Fitting a nanobody to a DUF4443 domain

How do you grip a surface that is oily in the middle and charged around the edges? Our target, an archaeal DUF4443 domain-containing protein, poses that problem. Its helices present leucines and alanines, bordered by lysine, arginine, glutamate and serine. A binder has to cover the nonpolar part without stranding polar groups away from water.

Here is the target: MERLAESKVVSVTETGVQLSKLGKQSLHKLLRQLSIKKILPLPESDLVIGSAAMSIHVIGAYRPGMTGVPQRDEAIKAGAEGTITVAAMGRKLVIPPDNKNLAVLAPRENARLREGFEPSDKDLVVIGFGKDSSRALAGALAAVLSLQER

And here is our starting nanobody: QVKLEESGGGLVQAGGSLRLSCAASERTDDLVLMAWFRQAPGAEREFVAVIIWIGGSAYYADSVKGRFTISRDNAKVTVYLQMNNLKREDTAVYFCAVLRLDDSEFDVGDLAYWGQGTQVTVSS

Residues are numbered sequentially along each chain, with no antibody numbering scheme. Every structure and outcome you will meet is a computer prediction, and none is a laboratory measurement.

At the outset, the binder's three CDR loops all reach the target, while its framework lies against the helix carrying target Ser26 and Leu30. In each round, a script makes swaps in the binder, and we compare the variant with the current lead, the best design so far.

Round 1. We swap Phe106 to Leu and Gly109 to Ser, both in CDR3. The variant's predicted affinity probably stays level with the current lead. Phe106 rests on target Met54, whereas the smaller leucine only grazes target Pro41. Ser109 leans on target Lys24, which glycine merely brushes, and the binder shifts. We keep the starting design.

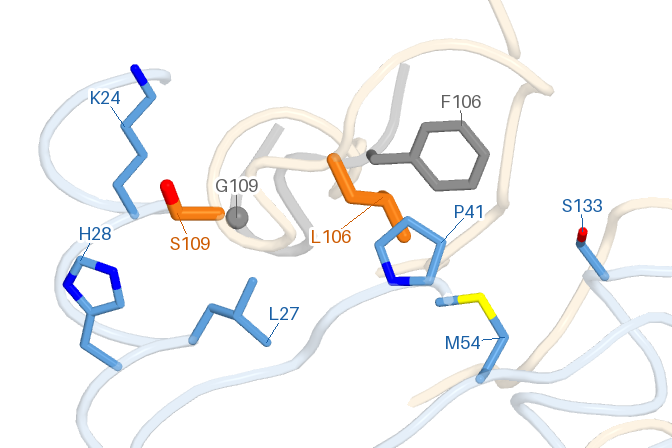
Gly109 to Ser and Phe106 to Leu near target Lys24, Pro41 and Met54, with old side chains gray, new ones orange and target residues blue. In every panel, a dashed line is a polar contact in that particular model; a bond that most other predictions lack is treated as absent in the text.

Round 2. Think of Val32 to Gln in CDR1, with Ile52 to Asn in CDR2, as a large downgrade to predicted binding. Val32 sits against target Ser134, Leu137 and Ala138, and Ile52 against target Ala138, Ala142 and Leu145. The variant cannot be placed reliably. Amides probably find too few hydrogen-bond partners on this oily face, though we cannot divide the blame.

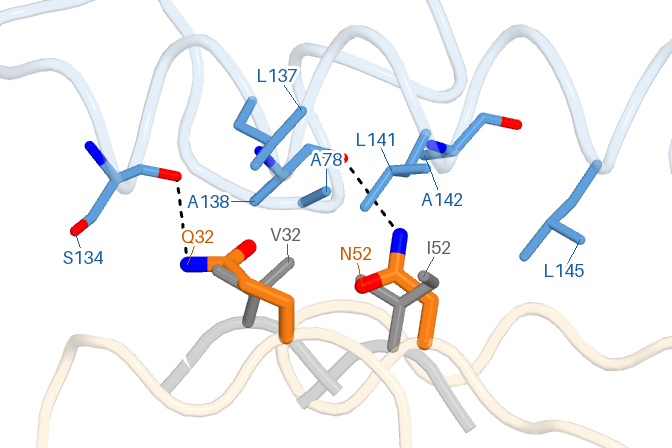
Ile52 to Asn and Val32 to Gln beside target Leu137, Ala138, Ala142 and Leu145.

Round 3. The computed verdict on Asp30 to Glu in CDR1 and Ser57 to His in CDR2 is reduced binding. Position 30 loses its backbone hydrogen bond to target Ser134. His57 gives up serine's bond to target Glu74 and lies against target Leu145 and Glu149. Binder Arg45 gains a backbone hydrogen bond, but the salt bridges from binder Glu44 to target Lys29 and binder Asp110 to target Lys24 break. Those scattered losses may outweigh the gain.

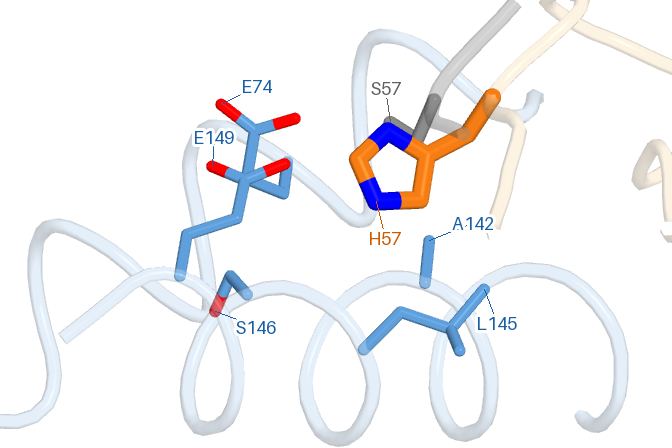
Ser57 to His among target Glu74, Leu145 and Glu149.

Round 4. Once we swap Ile52 to Trp, the modelled interaction is severely undermined. Tryptophan keeps isoleucine's partners and adds target Ala78 and Leu141, yet the binder moves. The likely reading is that the big ring does not fit with the rest of the interface in place. Touching more of the target need not mean fitting it better.

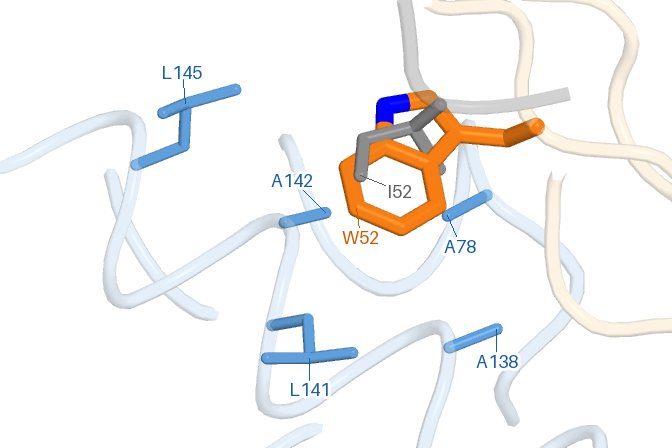
Ile52 to Trp against target Ala78, Ala138, Leu141, Ala142 and Leu145.

Round 5. With Val32 to Trp and, in CDR3, Asp110 to Ser, the binder is expected to underperform the current lead. Trp32 retains only target Leu137 from valine's patch, and Ser110 cannot replace the salt bridge to target Lys24. The binder shifts, gaining some nonpolar contact but losing its Asp30 bond to target Ser134. Added bulk, lost charge or both could be responsible.

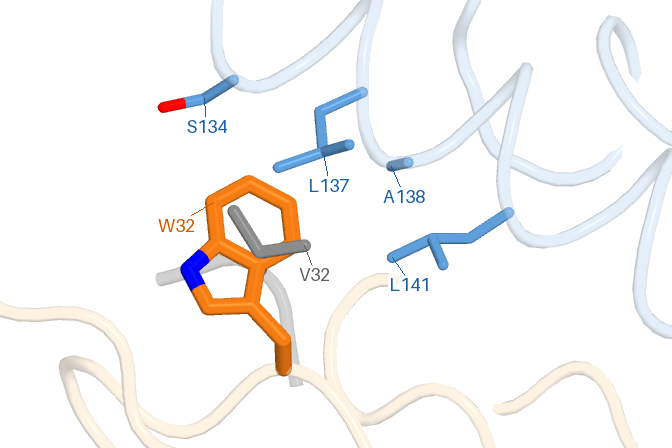
Val32 to Trp beside target Ser134, Leu137 and Ala138.

Round 6. We swap Ile52 to Leu and, in CDR3, Leu101 to Ile. Predicted affinity probably matches the current lead. Leu52 trades target Ala138 for Leu141. Ile101 lets go of target Ser133, stays against target Ser134 and Leu137, and adds a backbone hydrogen bond to that Ser134. Both positions remain nonpolar, and neither swap is kept.

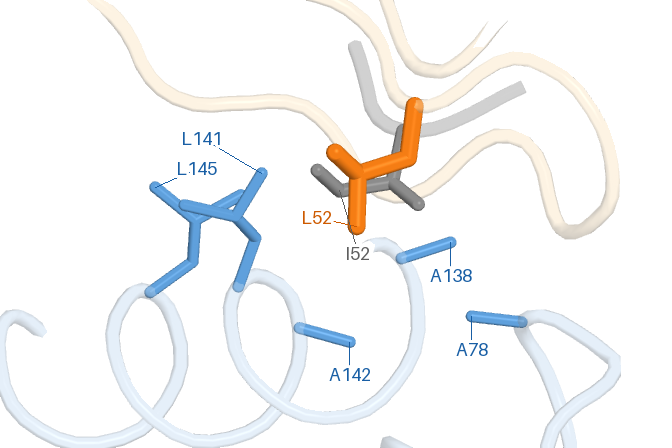
Ile52 to Leu facing target Ala138, Leu141, Ala142 and Leu145.

Round 7. Think of Ile52 to Leu, now alone, as a downgrade to predicted binding. Leucine again trades target Ala138 for Leu141. Binder Asp30 loses its bond to target Ser134, while binder Arg45 gains a backbone bond to target Lys29. The two side chains are isomers, so shape seems to matter here, and Ile101 may have offset the cost in round 6.

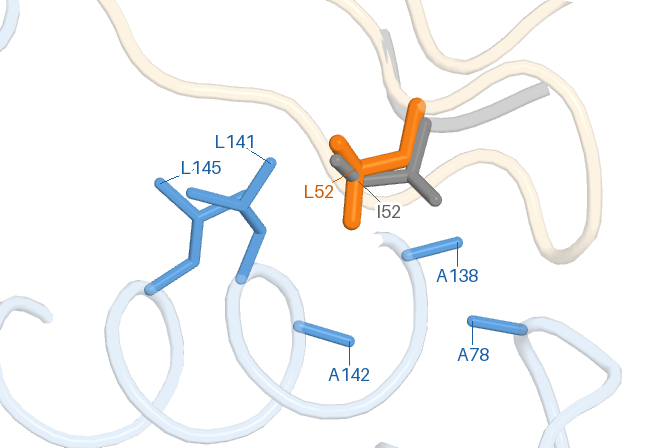
Ile52 to Leu on its own, near target Ala138, Leu141 and Leu145.

Round 8. The computed verdict on Gly55 to Arg in CDR2 and Leu99 to Thr in CDR3 is sharply reduced binding. The original residues only skim target Lys77 and Leu27, respectively, and the variant has no dependable placement. Such light contacts explain little. Perhaps the loops need glycine's flexibility or leucine's support to hold their shape.

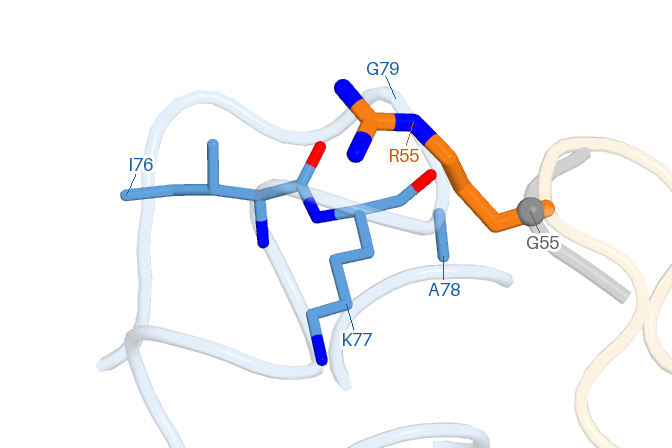
Gly55 to Arg near target Lys77 and Ala78, with the variant laid onto the earlier design's pose.

Round 9. Once we swap Phe106 to Leu by itself, the modelled interaction is about as strong as in the current lead. As in round 1, contact with target Met54 gives way to a glancing touch on target Pro41. The aromatic ring appears dispensable, but removing it buys nothing, so we still hold the starting design.

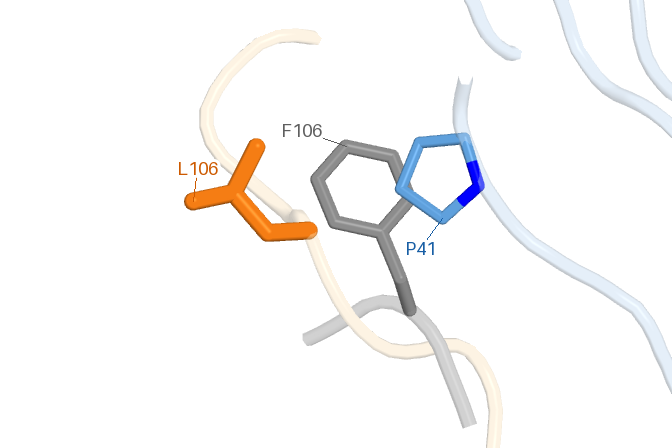
Phe106 to Leu near target Pro41, with the old binder laid onto the new pose.

Round 10. With Asp30 to Asn, the binder is expected to outbind the current lead. Asn30 loses the backbone bond to target Ser134 and only brushes that serine and target Asp132. The binder resettles: its Asp103 now hydrogen-bonds to target Ser133, including the backbone, while its Val108 leaves target Ile39. Removing a negative charge near target Asp132 may permit this arrangement. This variant becomes the current lead.

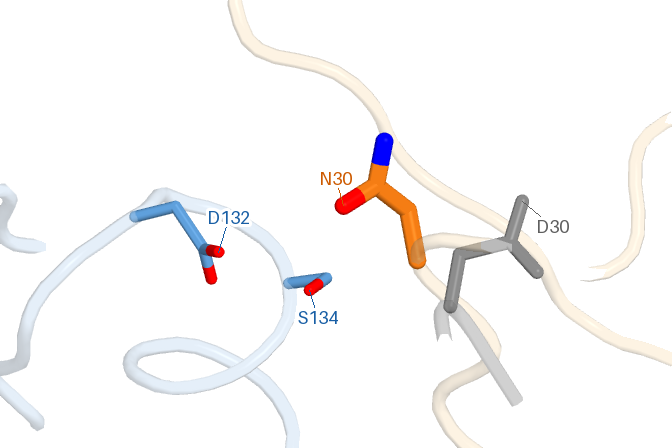
Asp30 to Asn beside target Asp132 and Ser134.

Round 11. We swap Gly55 to Asp and Leu101 to Asn. Predicted affinity probably sinks far below the current lead. Leu101 covers target Met54, Ser133, Ser134 and Leu137, and Gly55 skims target Lys77, but the variant finds no trustworthy position. Losing nonpolar cover could explain it. So could losing glycine, since both charges have now fared badly at position 55, each alongside another swap.

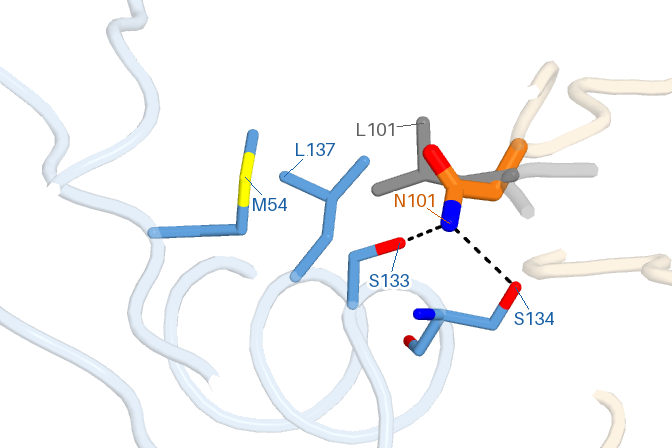
Leu101 to Asn among target Met54, Ser133, Ser134 and Leu137.

Round 12. Think of Asp103 to Lys, in CDR3, as neutral for predicted binding. Lysine drops the hydrogen bonds to target Ser133 and finds no lasting partner. As the binder shifts, its Asp107 forms a salt bridge with target Lys24, and its Val108 reaches target Leu31 and Ile39. The loop seems to trade one grip for another, and we keep Asp103.

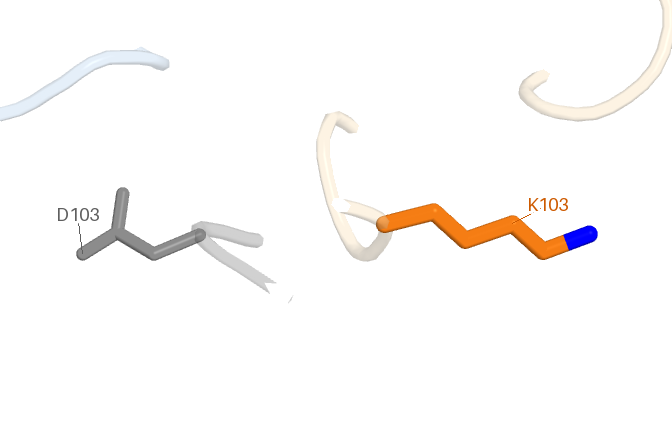
Asp103 to Lys, with the old binder laid onto the new pose and no target residue close enough to draw.

Round 13. The computed verdict on Ile52 to Thr is reduced binding. Isoleucine now lies against target Leu141, Ala142 and Leu145, and threonine abandons them for target Ala78. The binder moves, gaining backbone hydrogen bonds but losing its Ser57 bond to target Glu74. Threonine branches like isoleucine, but is probably too short and polar for this patch.

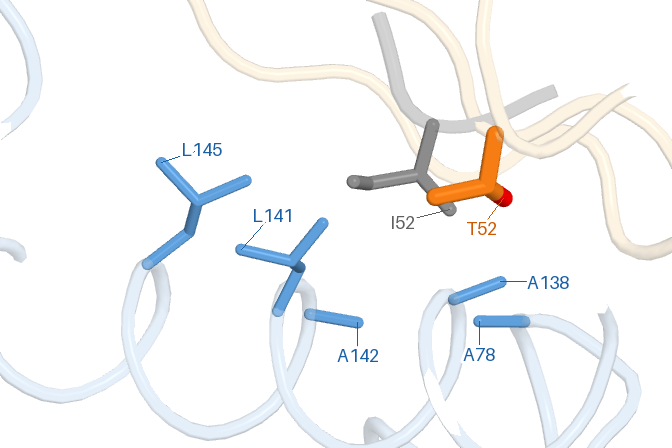
Ile52 to Thr near target Ala78, Leu141, Ala142 and Leu145.

Round 14. Once we swap Ile54 to Arg in CDR2 and Gly109 to Asp, the modelled interaction is strengthened. Arg54 keeps target Ala78 and trades target Gly79 for Arg135, despite their like charges. Asp109 settles against target Lys24, where a negative charge should be welcome, although no salt bridge appears. Binder Val108 eases off target Leu27. We cannot credit either swap alone, and both go forward.

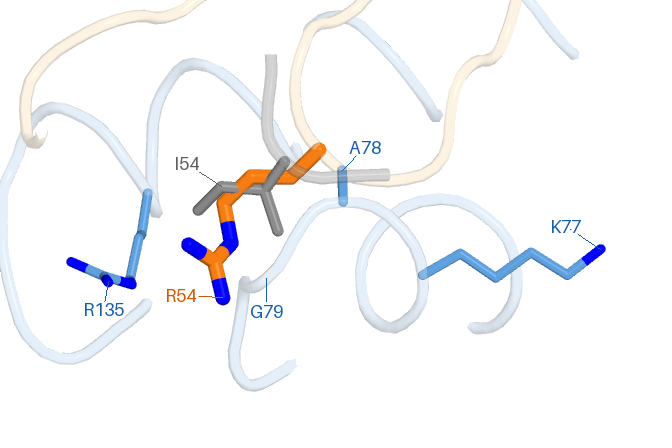
Ile54 to Arg beside target Ala78, Gly79 and Arg135.

Round 15. With Arg54 to Lys and Ser57 to Gly, the binder is expected to track the current lead closely. Lys54 stays beside target Arg135 but releases target Ala78, which binder Ile52 picks up. Gly57 cannot make serine's bond to target Glu74, so that bond looks expendable in this setting. The current lead stands.

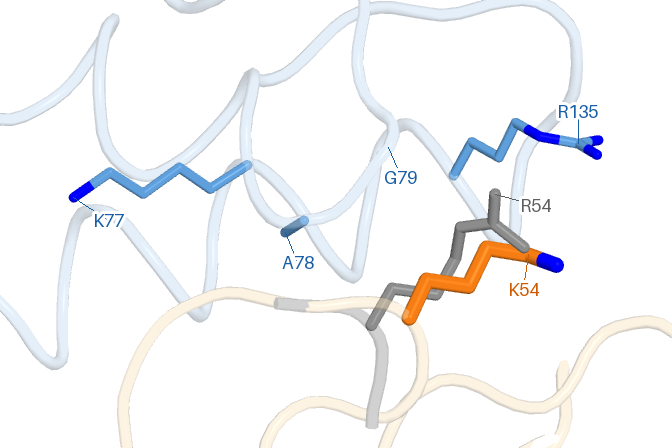
Arg54 to Lys near target Ala78 and Arg135.

Round 16. We swap Leu101 to Val and Asp110 to Glu. Predicted affinity probably rises above the current lead. Valine retains only target Ser133 from leucine's patch. Asp110 has by now lost any stable contact, whereas the longer glutamate hydrogen-bonds to target Ser20 and lies along target Gly23 and Lys24. Binder Tyr59 gains a bond to the backbone of target Gln33, and binder Leu33 meets target Leu30. Extra reach is a plausible explanation, but the swaps come together, and we keep both.

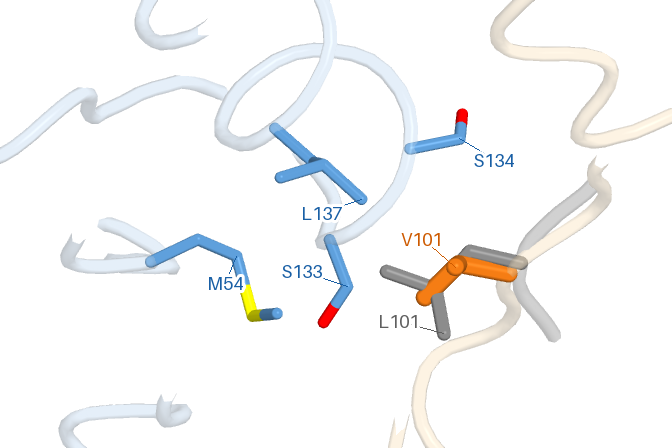
Leu101 to Val near target Met54, Ser133, Ser134 and Leu137.

Round 17. Think of Val50 to Ala in CDR2, with Val101 to Thr, as a large downgrade to predicted binding. Ala50 loses valine's hold on target Leu30, while Thr101 keeps target Ser133 and adds Ser134. The binder shifts, its Leu33 leaving target Leu30 and its Ile52 leaving target Ala138. A loosened nonpolar center could be the cause, though the new hydroxyl may also cost something.

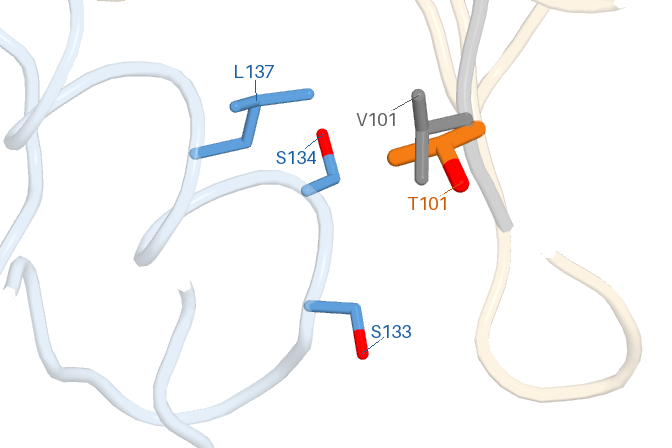
Val101 to Thr beside target Ser133, Ser134 and Leu137.

Round 18. The computed verdict on Val108 to Ser, in CDR3, is reduced binding. Valine lightly touches target Leu27, Ile39, Met54 and Leu137, and serine grazes only the first. The binder moves, losing its Glu110 bond to target Ser20 and its Tyr59 bond to target Gln33. Even loose nonpolar contact may steady the loop for its neighbors.

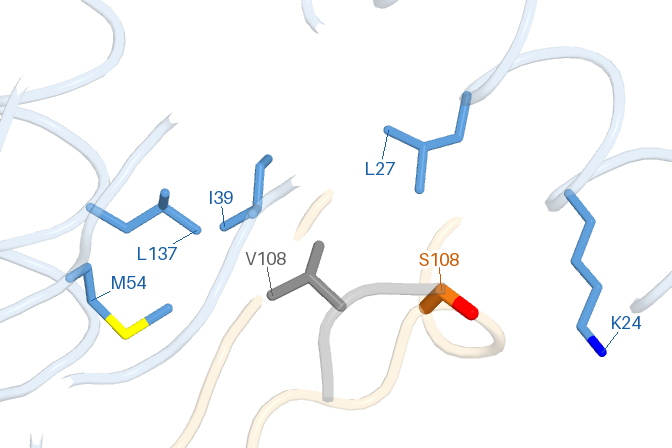
Val108 to Ser among target Leu27, Ile39, Met54 and Leu137.

The best design overall is the one from round 16, carrying Asp30 to Asn, Ile54 to Arg, Leu101 to Val, Gly109 to Asp and Asp110 to Glu. It is predicted to bind far better than the start, and its interface is modelled with confidence.

Here is its sequence: QVKLEESGGGLVQAGGSLRLSCAASERTDNLVLMAWFRQAPGAEREFVAVIIWRGGSAYYADSVKGRFTISRDNAKVTVYLQMNNLKREDTAVYFCAVLRVDDSEFDVDELAYWGQGTQVTVSS

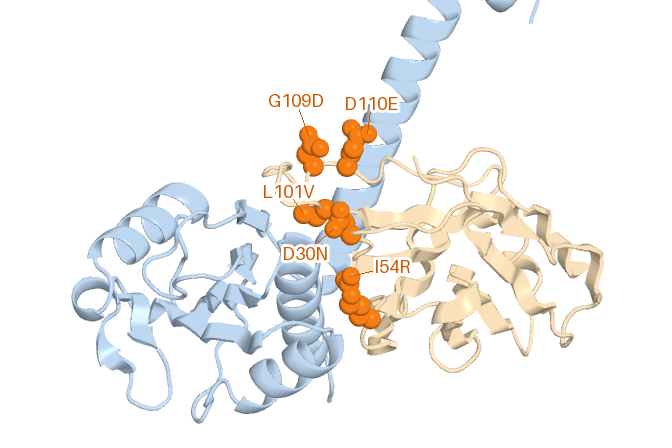
The whole final complex, with the target pale blue, the binder pale orange and side chains that differ from the start as orange spheres.

So what does this target want? The predictions favor a snug, nonpolar center. Binder Val32 and Ile52 cover the helix running through target Leu137, Ala138, Leu141 and Leu145, while binder Leu33, Phe47 and Val50 cover target Leu30. Position 52 gives the clearest evidence: larger, more polar and differently branched replacements all fall short when tried alone. Binder position 108 prefers valine to serine, and paired swaps suggest keeping position 101 aliphatic.

Around the edge, the predictions favor neutral Asn30 near target Asp132 and, on paired evidence, a long basic residue at binder position 54 and acidic Asp109 and Glu110 near target Lys24. Binder Tyr59 against target Gln33 and the salt bridge from binder Glu44 to target Lys29 also feature in the final model, though neither binder residue is varied. Binder positions 103 and 106 tolerate the changes tried.

The models warn against tryptophan or polar groups in the center and, less certainly, against replacing binder Gly55. Above all, they favor judging a swap by how the whole binder settles around it.